Shaping a nanobody against a mycobacterial aminoglycoside phosphotransferase

How can a binder satisfy a surface that is both charged and greasy? This site on an aminoglycoside phosphotransferase from Mycobacteriaceae sets arginines beside tyrosines on helices, with polar and aliphatic residues on neighbouring loops. Covering it means fitting against carbon while replacing the hydrogen bonds that polar groups make with water.

Target sequence: MSTTQRISIDDDVAVLTEQLRALRELGRRAQVDDEDIYDLSIRWGTALAGRLRRLVYYHDRGLLGEDAERRFAAVCEELRGVTELVERFGLARPQLPI

Starting nanobody: EVQLQASGGGLVQPGGSLRLSCAASGITVSDYVNSWYRQAPGKQREVVATIVSEDDIYYQDSVEGRFTISRDMAKNTVYLQMNSLKPEDTAVYFCNAVRFADGMREYWGQGTQVTVSS

Structure prediction before any mutation:
């Protein structure tokens, strides 16, 4: 029996998870300068436009396997959990399925 | 300008075969996720086959084993080989190309009619 997902999402999840880590780290600082916000905003926006957009595309078309769907849902939950940080730093808002 | 030109549709008896072609210009098909969709009258458009790379190919359950998606890089063309056709395969078929970069770039070909009837 094969439970292997057809589309690999390992790289997408890894990139998004690293940006979440970086965002949370920035949010723990007492002071954050504009250069740090700008640098994160570029990486954040790139990850959303490329990696997240790709995952949403596959999800919407039913192309993710069962395991990939669980992992995607977990990433979406993490992204929802940082909404206040995203707003604080003026970052692009993730476009997530309902 | 990007163009996807779908062709190869027609009328065929049950059990017959057809090969759909989607010739691309303005893009290189290997940079894109390529799909074939179909839409039967009164129904929503549905994905039939998707090729993400030569090692990542996906089919709708109802066509797996009967349909084969492939690409010819020299002709910059995506194919759908349809074997063992059934009346329920009757639909307008569309090719699609998607790339993810700083946003989603999506292109559609015009439809080509496939009719399976005795």
């Amino acid at each position: 029996m094969s439970t292997t997902q057809r589309i690999s999402i390992d790289d997408d999840v890894a990139v998004l998870t690293e940006q979440l880590r970086a965002l949370r780290e920035l949010g723990r600082r007492a002071q954050v300068d504009d250069e740090d916000i700008y640098d994160l905003s570029i990486r954040w926006g790139t990850a959303l436009a490329g990696r997240l957009r790709r995952l949403v595309y596959y999800h919407d078309r039913g192309l993710l396997g069962e395991d990939a769907e669980r992992r995607f849902a977990a990433v979406c939950e993490e992204l929802r959990g940082v909404t206040e940080l995203v707003e604080r730093f003026g970052l692009a808002r993730p476009q997530l399925p309902i | 300008e990007v163009q996807l030109q779908a062709s190869g549709g027609g009328l065929v008896q049950p059990g017959g075969s057809l090969r759909l072609s989607c010739a691309a210009s303005g893009i290189t098909v290997s940079d894109y996720v390529n799909s074939w969709y179909r839409q039967a009258p009164g129904k929503q458009r549905e994905v039939v086959a998707t090729i993400v790379s030569e090692d990542d190919i996906y089919y709708q359950d109802s066509v797996e084993g009967r349909f084969t998606i492939s690409r010819d890089m020299a002709k910059n063309t995506v194919y759908l080989q349809m074997n063992s056709l059934k009346p329920e395969d009757t639909a307008v078929y569309f090719c699609n190309a998607v790339r993810f970069a700083d946003g989603m770039r999506e292109y559609w070909g015009q439809g080509t009619q496939v009719t399976v009837s005795s």

All structures and outcomes here come from comparing computed interfaces, not from measurement. Residues are numbered sequentially along each chain, rather than by an antibody scheme. Each variant is built on the current lead, the best design so far.

Problem: The binder's Tyr58, in CDR2, rests against target Ile7 and hydrogen-bonds to its backbone. What does Tyr58 to Pro do?

Solution: The variant ranks lower and is set aside. Its placement is uncertain, but proline lacks the aromatic ring and hydroxyl, and may also distort the strand.

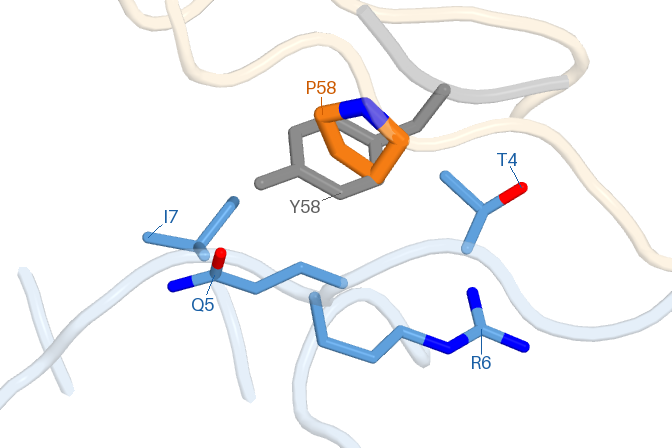
Binder Tyr58 to Pro, with the old side chain gray, the new one orange and target Thr4, Gln5, Arg6 and Ile7 blue. Here and below, any dashes link polar atoms that lie close in one sampled model; the text counts only contacts that most of the models share.

Problem: Binder Val33 in CDR1 grazes target Tyr58, and Asp56 in CDR2 grazes target Arg6. What follows from Val33 to Ile with Asp56 to Asn?

Solution: The modelled interaction gets stronger, making this the current lead. Ile33 lies against target Tyr57 and Tyr58, while Asn56 meets target Ile7 and hydrogen-bonds to the Gln5 backbone. Extra hydrophobic reach and a new amide donor could both contribute.

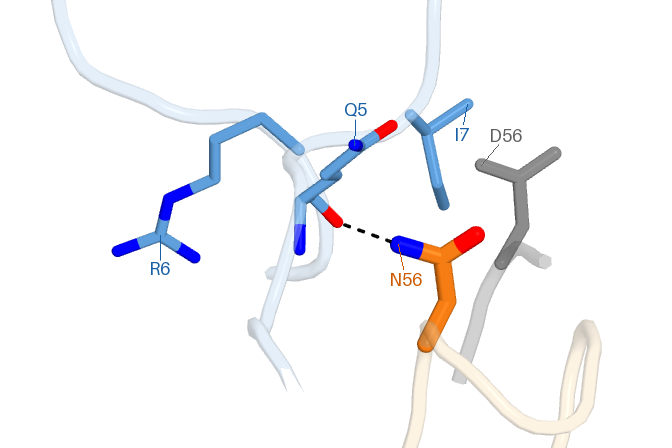
Binder Asp56 to Asn beside target Gln5, Arg6 and Ile7.

Problem: Binder Thr50 in CDR2 brushes target Leu63, and Gly103 in CDR3 skims target Ala49 and Gly50. How does Thr50 to Arg with Gly103 to Asn fare?

Solution: It comes out far behind in the prediction and is dropped. No reliable arrangement emerges. A long cation may clash near target Arg61, though either mutation could be responsible.

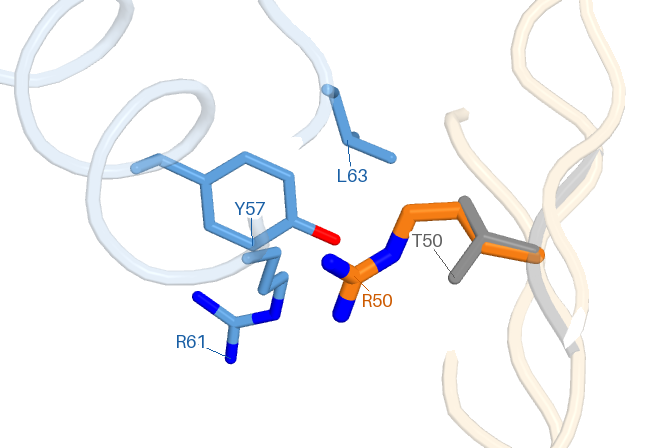
Binder Thr50 to Arg, overlaid on the earlier pose, near target Tyr57, Arg61 and Leu63.

Problem: Binder Phe100, in CDR3, nestles against target Arg53, Arg54 and Tyr57. What happens with Phe100 to Tyr?

Solution: The modelled interaction gets much weaker, so phenylalanine stays. The binder cannot be placed with confidence, perhaps because the added hydroxyl finds neither room nor a partner.

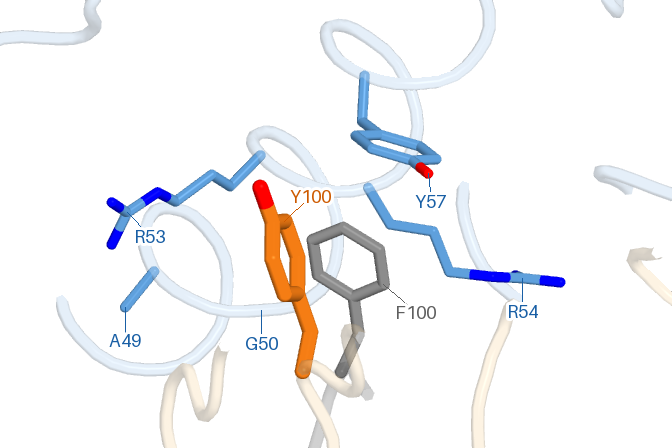
Binder Phe100 to Tyr, overlaid on the earlier pose, near target Arg53, Arg54 and Tyr57.

Problem: In CDR3, Asn96 lightly touches target Tyr57, as Ala101 does target Gly50. What comes of Asn96 to Tyr with Ala101 to Ile?

Solution: The pair ranks far lower and is discarded. The geometry is unresolved, but either larger side chain might crowd the loop.

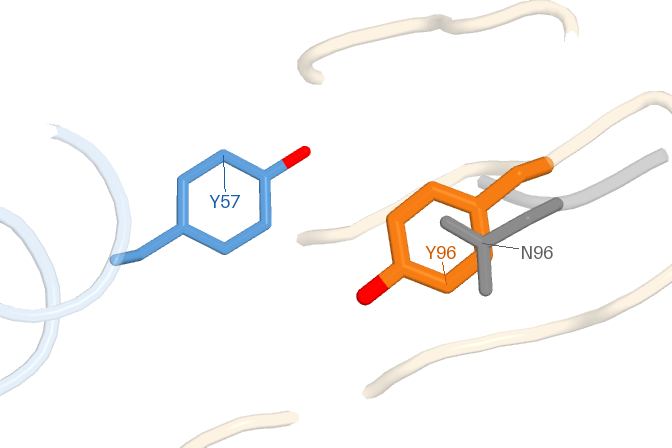
Binder Asn96 to Tyr beside target Tyr57.

Problem: Asp102 in CDR3 skims target Thr46, Ala49 and Gly50. How does Asp102 to Glu compare?

Solution: It ranks about level, and the current lead stands. Glu102 grazes only Ala49. Elsewhere, binder Ser35 and Thr50 gain hydrogen bonds to target Arg61, and binder Val47 leans against it, without net benefit. Keeping the charge may make the swap tolerable.

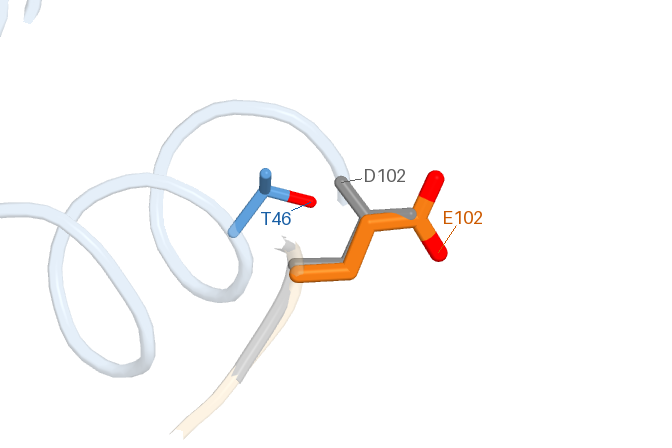
Binder Asp102 to Glu beside target Thr46.

Problem: Val52 in CDR2 sits against target Ile7. What is the effect of Val52 to Met?

Solution: It is predicted to destabilize the complex greatly, and valine remains. No dependable pose results, suggesting that a longer, flexible chain fits poorly where a compact, branched one sat.

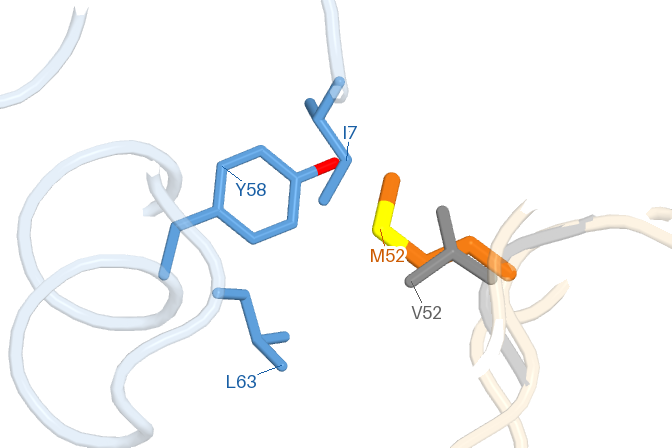
Binder Val52 to Met, overlaid on the earlier pose, near target Ile7, Tyr58 and Leu63.

Problem: Val98 in CDR3 presses on target Tyr57. Where does Val98 to Phe rank?

Solution: It ranks far lower and is not kept. The binder's position becomes unclear, possibly because the ring overfills the space beside that tyrosine.

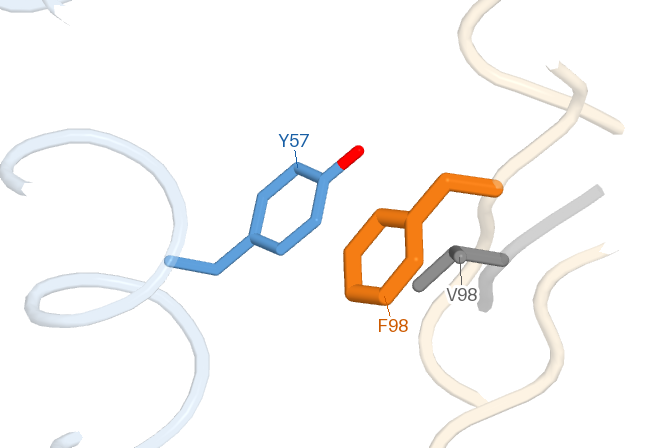
Binder Val98 to Phe beside target Tyr57.

Problem: Ser35 in CDR1 just reaches target Tyr57, while binder Asp102 skims target Thr46, Ala49 and Gly50. What about Ser35 to Asp with Asp102 to Leu?

Solution: The variant comes out behind in the prediction, leaving the current lead in place. It has no trustworthy pose. Burying a charge at position 35 or losing one at 102 could be the cost.

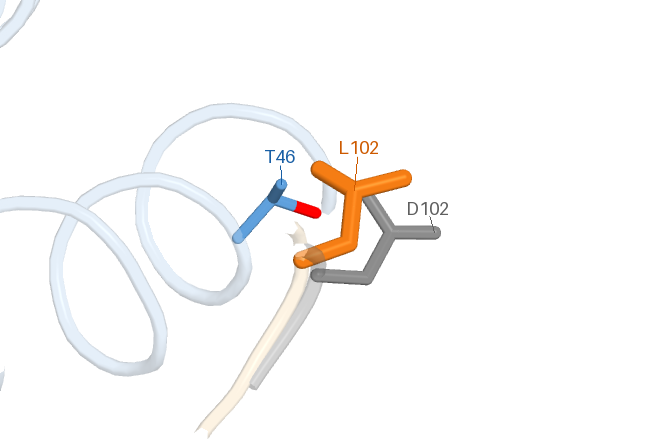
Binder Asp102 to Leu, overlaid on the earlier pose, near target Thr46.

Problem: Binder Asn96 makes only glancing contact with target Tyr57. What does Asn96 to Thr do?

Solution: The ranking is essentially unchanged, so asparagine stays. Thr96 has no lasting contact with the target, and the binder settles differently. Binder Ile33 trades target Tyr57 for Arg54, binder Val47 and Val52 meet target Leu63 and Tyr58 respectively, and binder Met104 leaves target Arg53. Gains and losses seem to cancel.

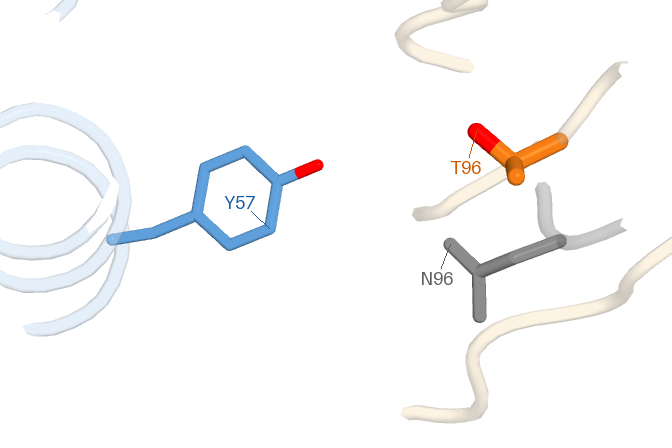
Binder Asn96 to Thr beside target Tyr57.

Problem: Binder Phe100 lies against target Arg53, Arg54 and Tyr57, and binder Gly103 brushes target Ala49 and Gly50. How does Phe100 to Arg with Gly103 to Pro fare?

Solution: The modelled interaction gets far weaker, and neither mutation is kept. No clear placement emerges. Repulsion between arginines, loss of the ring or a loop constrained by proline could each explain it.

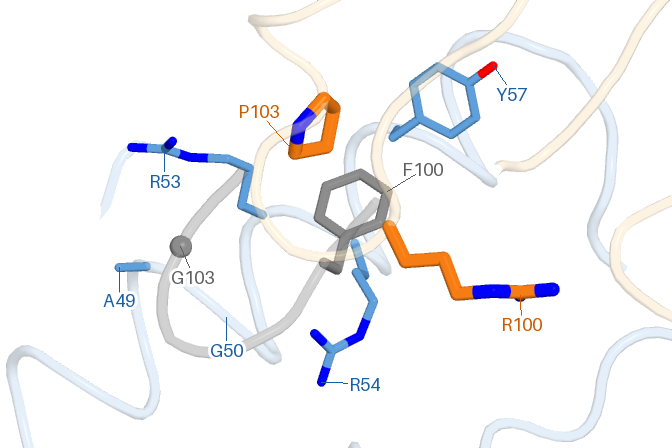
Binder Phe100 to Arg and Gly103 to Pro near target Ala49, Gly50, Arg53, Arg54 and Tyr57.

Problem: Arg105 in CDR3 has no consistent contact with the target. What follows from Arg105 to Ile?

Solution: This variant comes out far ahead in the prediction and becomes the current lead. Ile105 makes no steady contact either. However, binder Thr50 and Tyr58 now close against target Arg61, with Thr50 also hydrogen-bonding to it, while binder Val98 loses its packing against target Tyr57. The effect looks indirect, perhaps through loop shape or reduced repulsion from an arginine-rich site.

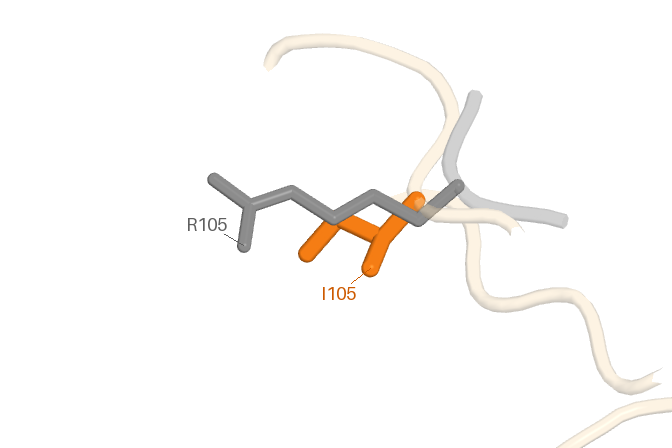
Binder Arg105 to Ile, with no target residue close enough to draw.

Problem: In the current lead, binder Phe100 still rests against target Arg53, Arg54 and Tyr57. How does Phe100 to Leu compare?

Solution: It ranks far lower, and phenylalanine is retained. The variant's contacts are too uncertain to read. Leucine is also hydrophobic, so the flat shape of the ring probably matters.

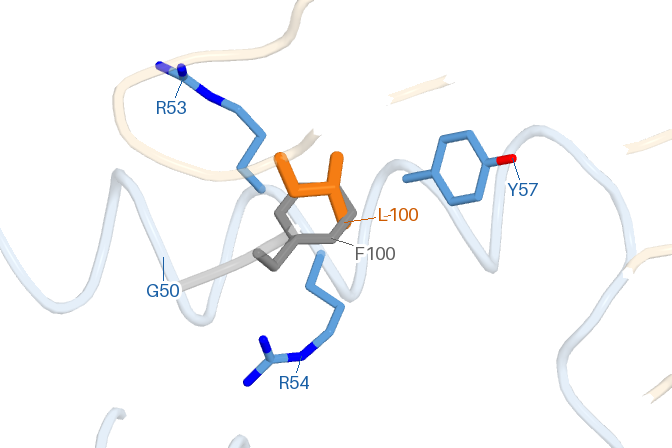
Binder Phe100 to Leu near target Gly50, Arg53, Arg54 and Tyr57.

Problem: Ser53 in CDR2 has no regular partner on the target. What does Ser53 to Asp do?

Solution: It is predicted to stabilize the complex and joins the current lead. Asp53 also lacks a steady partner, so contacts do not explain the gain. Longer-range attraction to the target's arginines is one possibility.

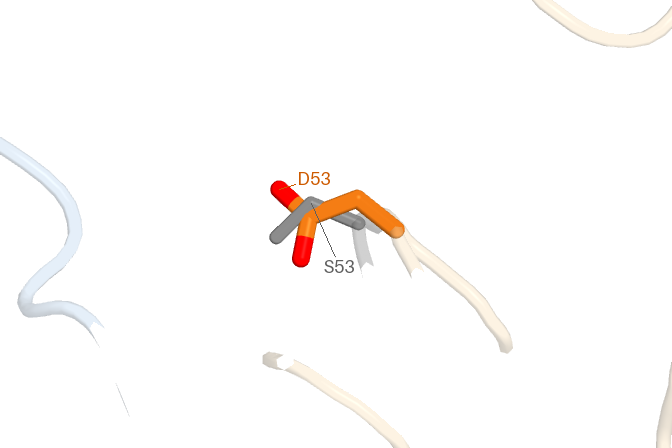
Binder Ser53 to Asp, with no target residue near enough to show.

Problem: Binder Asn56 lies against target Ile7 and hydrogen-bonds to the Gln5 backbone, while binder Gly103 skims target Ala49 and Gly50. What comes of Asn56 to Gln with Gly103 to His?

Solution: The modelled interaction gets weaker, and both mutations are dropped. Gln56 still meets Ile7 but loses the hydrogen bond, His103 only grazes the same pair, and binder Asp102 no longer presses on target Thr46. An overlong amide or a crowded loop could be responsible.

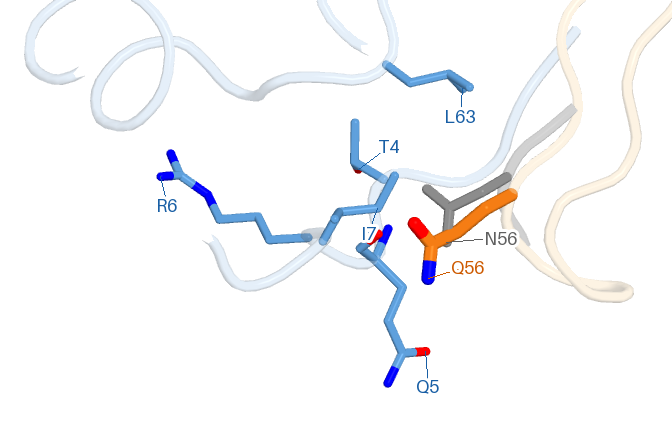
Binder Asn56 to Gln near target Thr4, Gln5, Arg6, Ile7 and Leu63.

Problem: Asp55 in CDR2 sits against target Thr4 and Gln5, hydrogen-bonding to the latter. Where does Asp55 to Gln rank?

Solution: It roughly ties with the current lead, so aspartate stays. Gln55 merely brushes target Thr3, Thr4 and Gln5, but binder Val52 gains contact with target Tyr58, which may compensate.

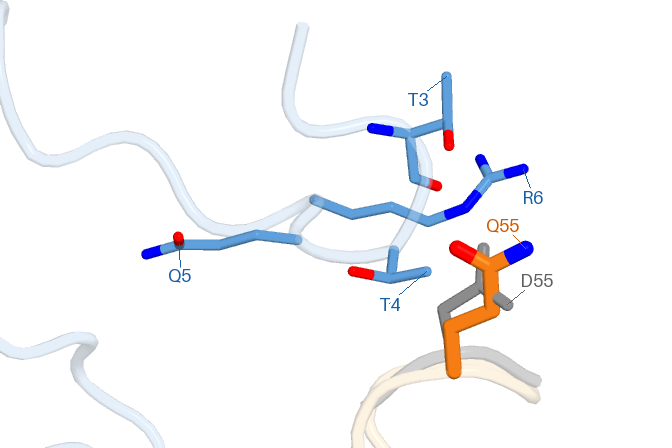
Binder Asp55 to Gln beside target Thr3, Thr4, Gln5 and Arg6.

The best design overall carries Val33 to Ile, Ser53 to Asp, Asp56 to Asn and Arg105 to Ile. It ranks far above the starting nanobody, and its interface is confidently predicted.

Final nanobody: EVQLQASGGGLVQPGGSLRLSCAASGITVSDYINSWYRQAPGKQREVVATIVDEDNIYYQDSVEGRFTISRDMAKNTVYLQMNSLKPEDTAVYFCNAVRFADGMIEYWGQGTQVTVSS

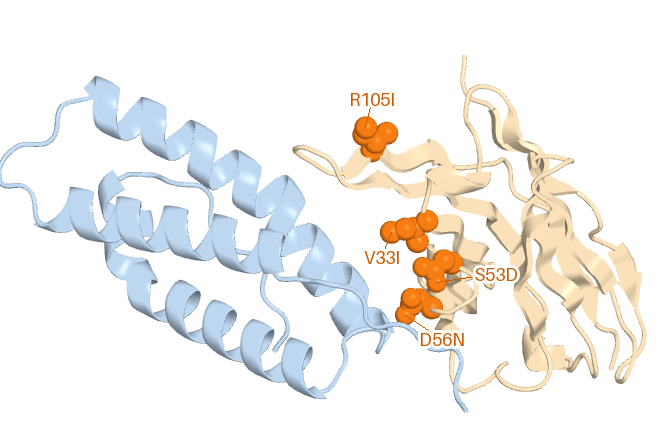
The final complex, with the target pale blue, the binder pale orange and the side chains that differ from the start as orange spheres.

Against this target, the predictions favor phenylalanine at binder position 100, fitted to target Arg53, Arg54 and Tyr57, with binder Met104 also covering Arg53. Target Tyr57 is further enclosed by the binder's branched Ile33, Thr50 and Val98, and hydrogen-bonds with binder Ser35. Target Arg61 hydrogen-bonds with binder Thr50 and framework Tyr37, while binder Tyr58 lies against it and target Leu63. Short polar side chains suit the edges, with binder Asn56 and the replaceable Asp55 at target Gln5, and binder Asp102 at target Thr46 and Gly50.

Outside direct contact, the predictions favor isoleucine over arginine at binder position 105 and aspartate at 53, consistent with a less positive binder suiting this site. They disfavor proline at 58, larger side chains at 52 or 98, and even close substitutes for Phe100.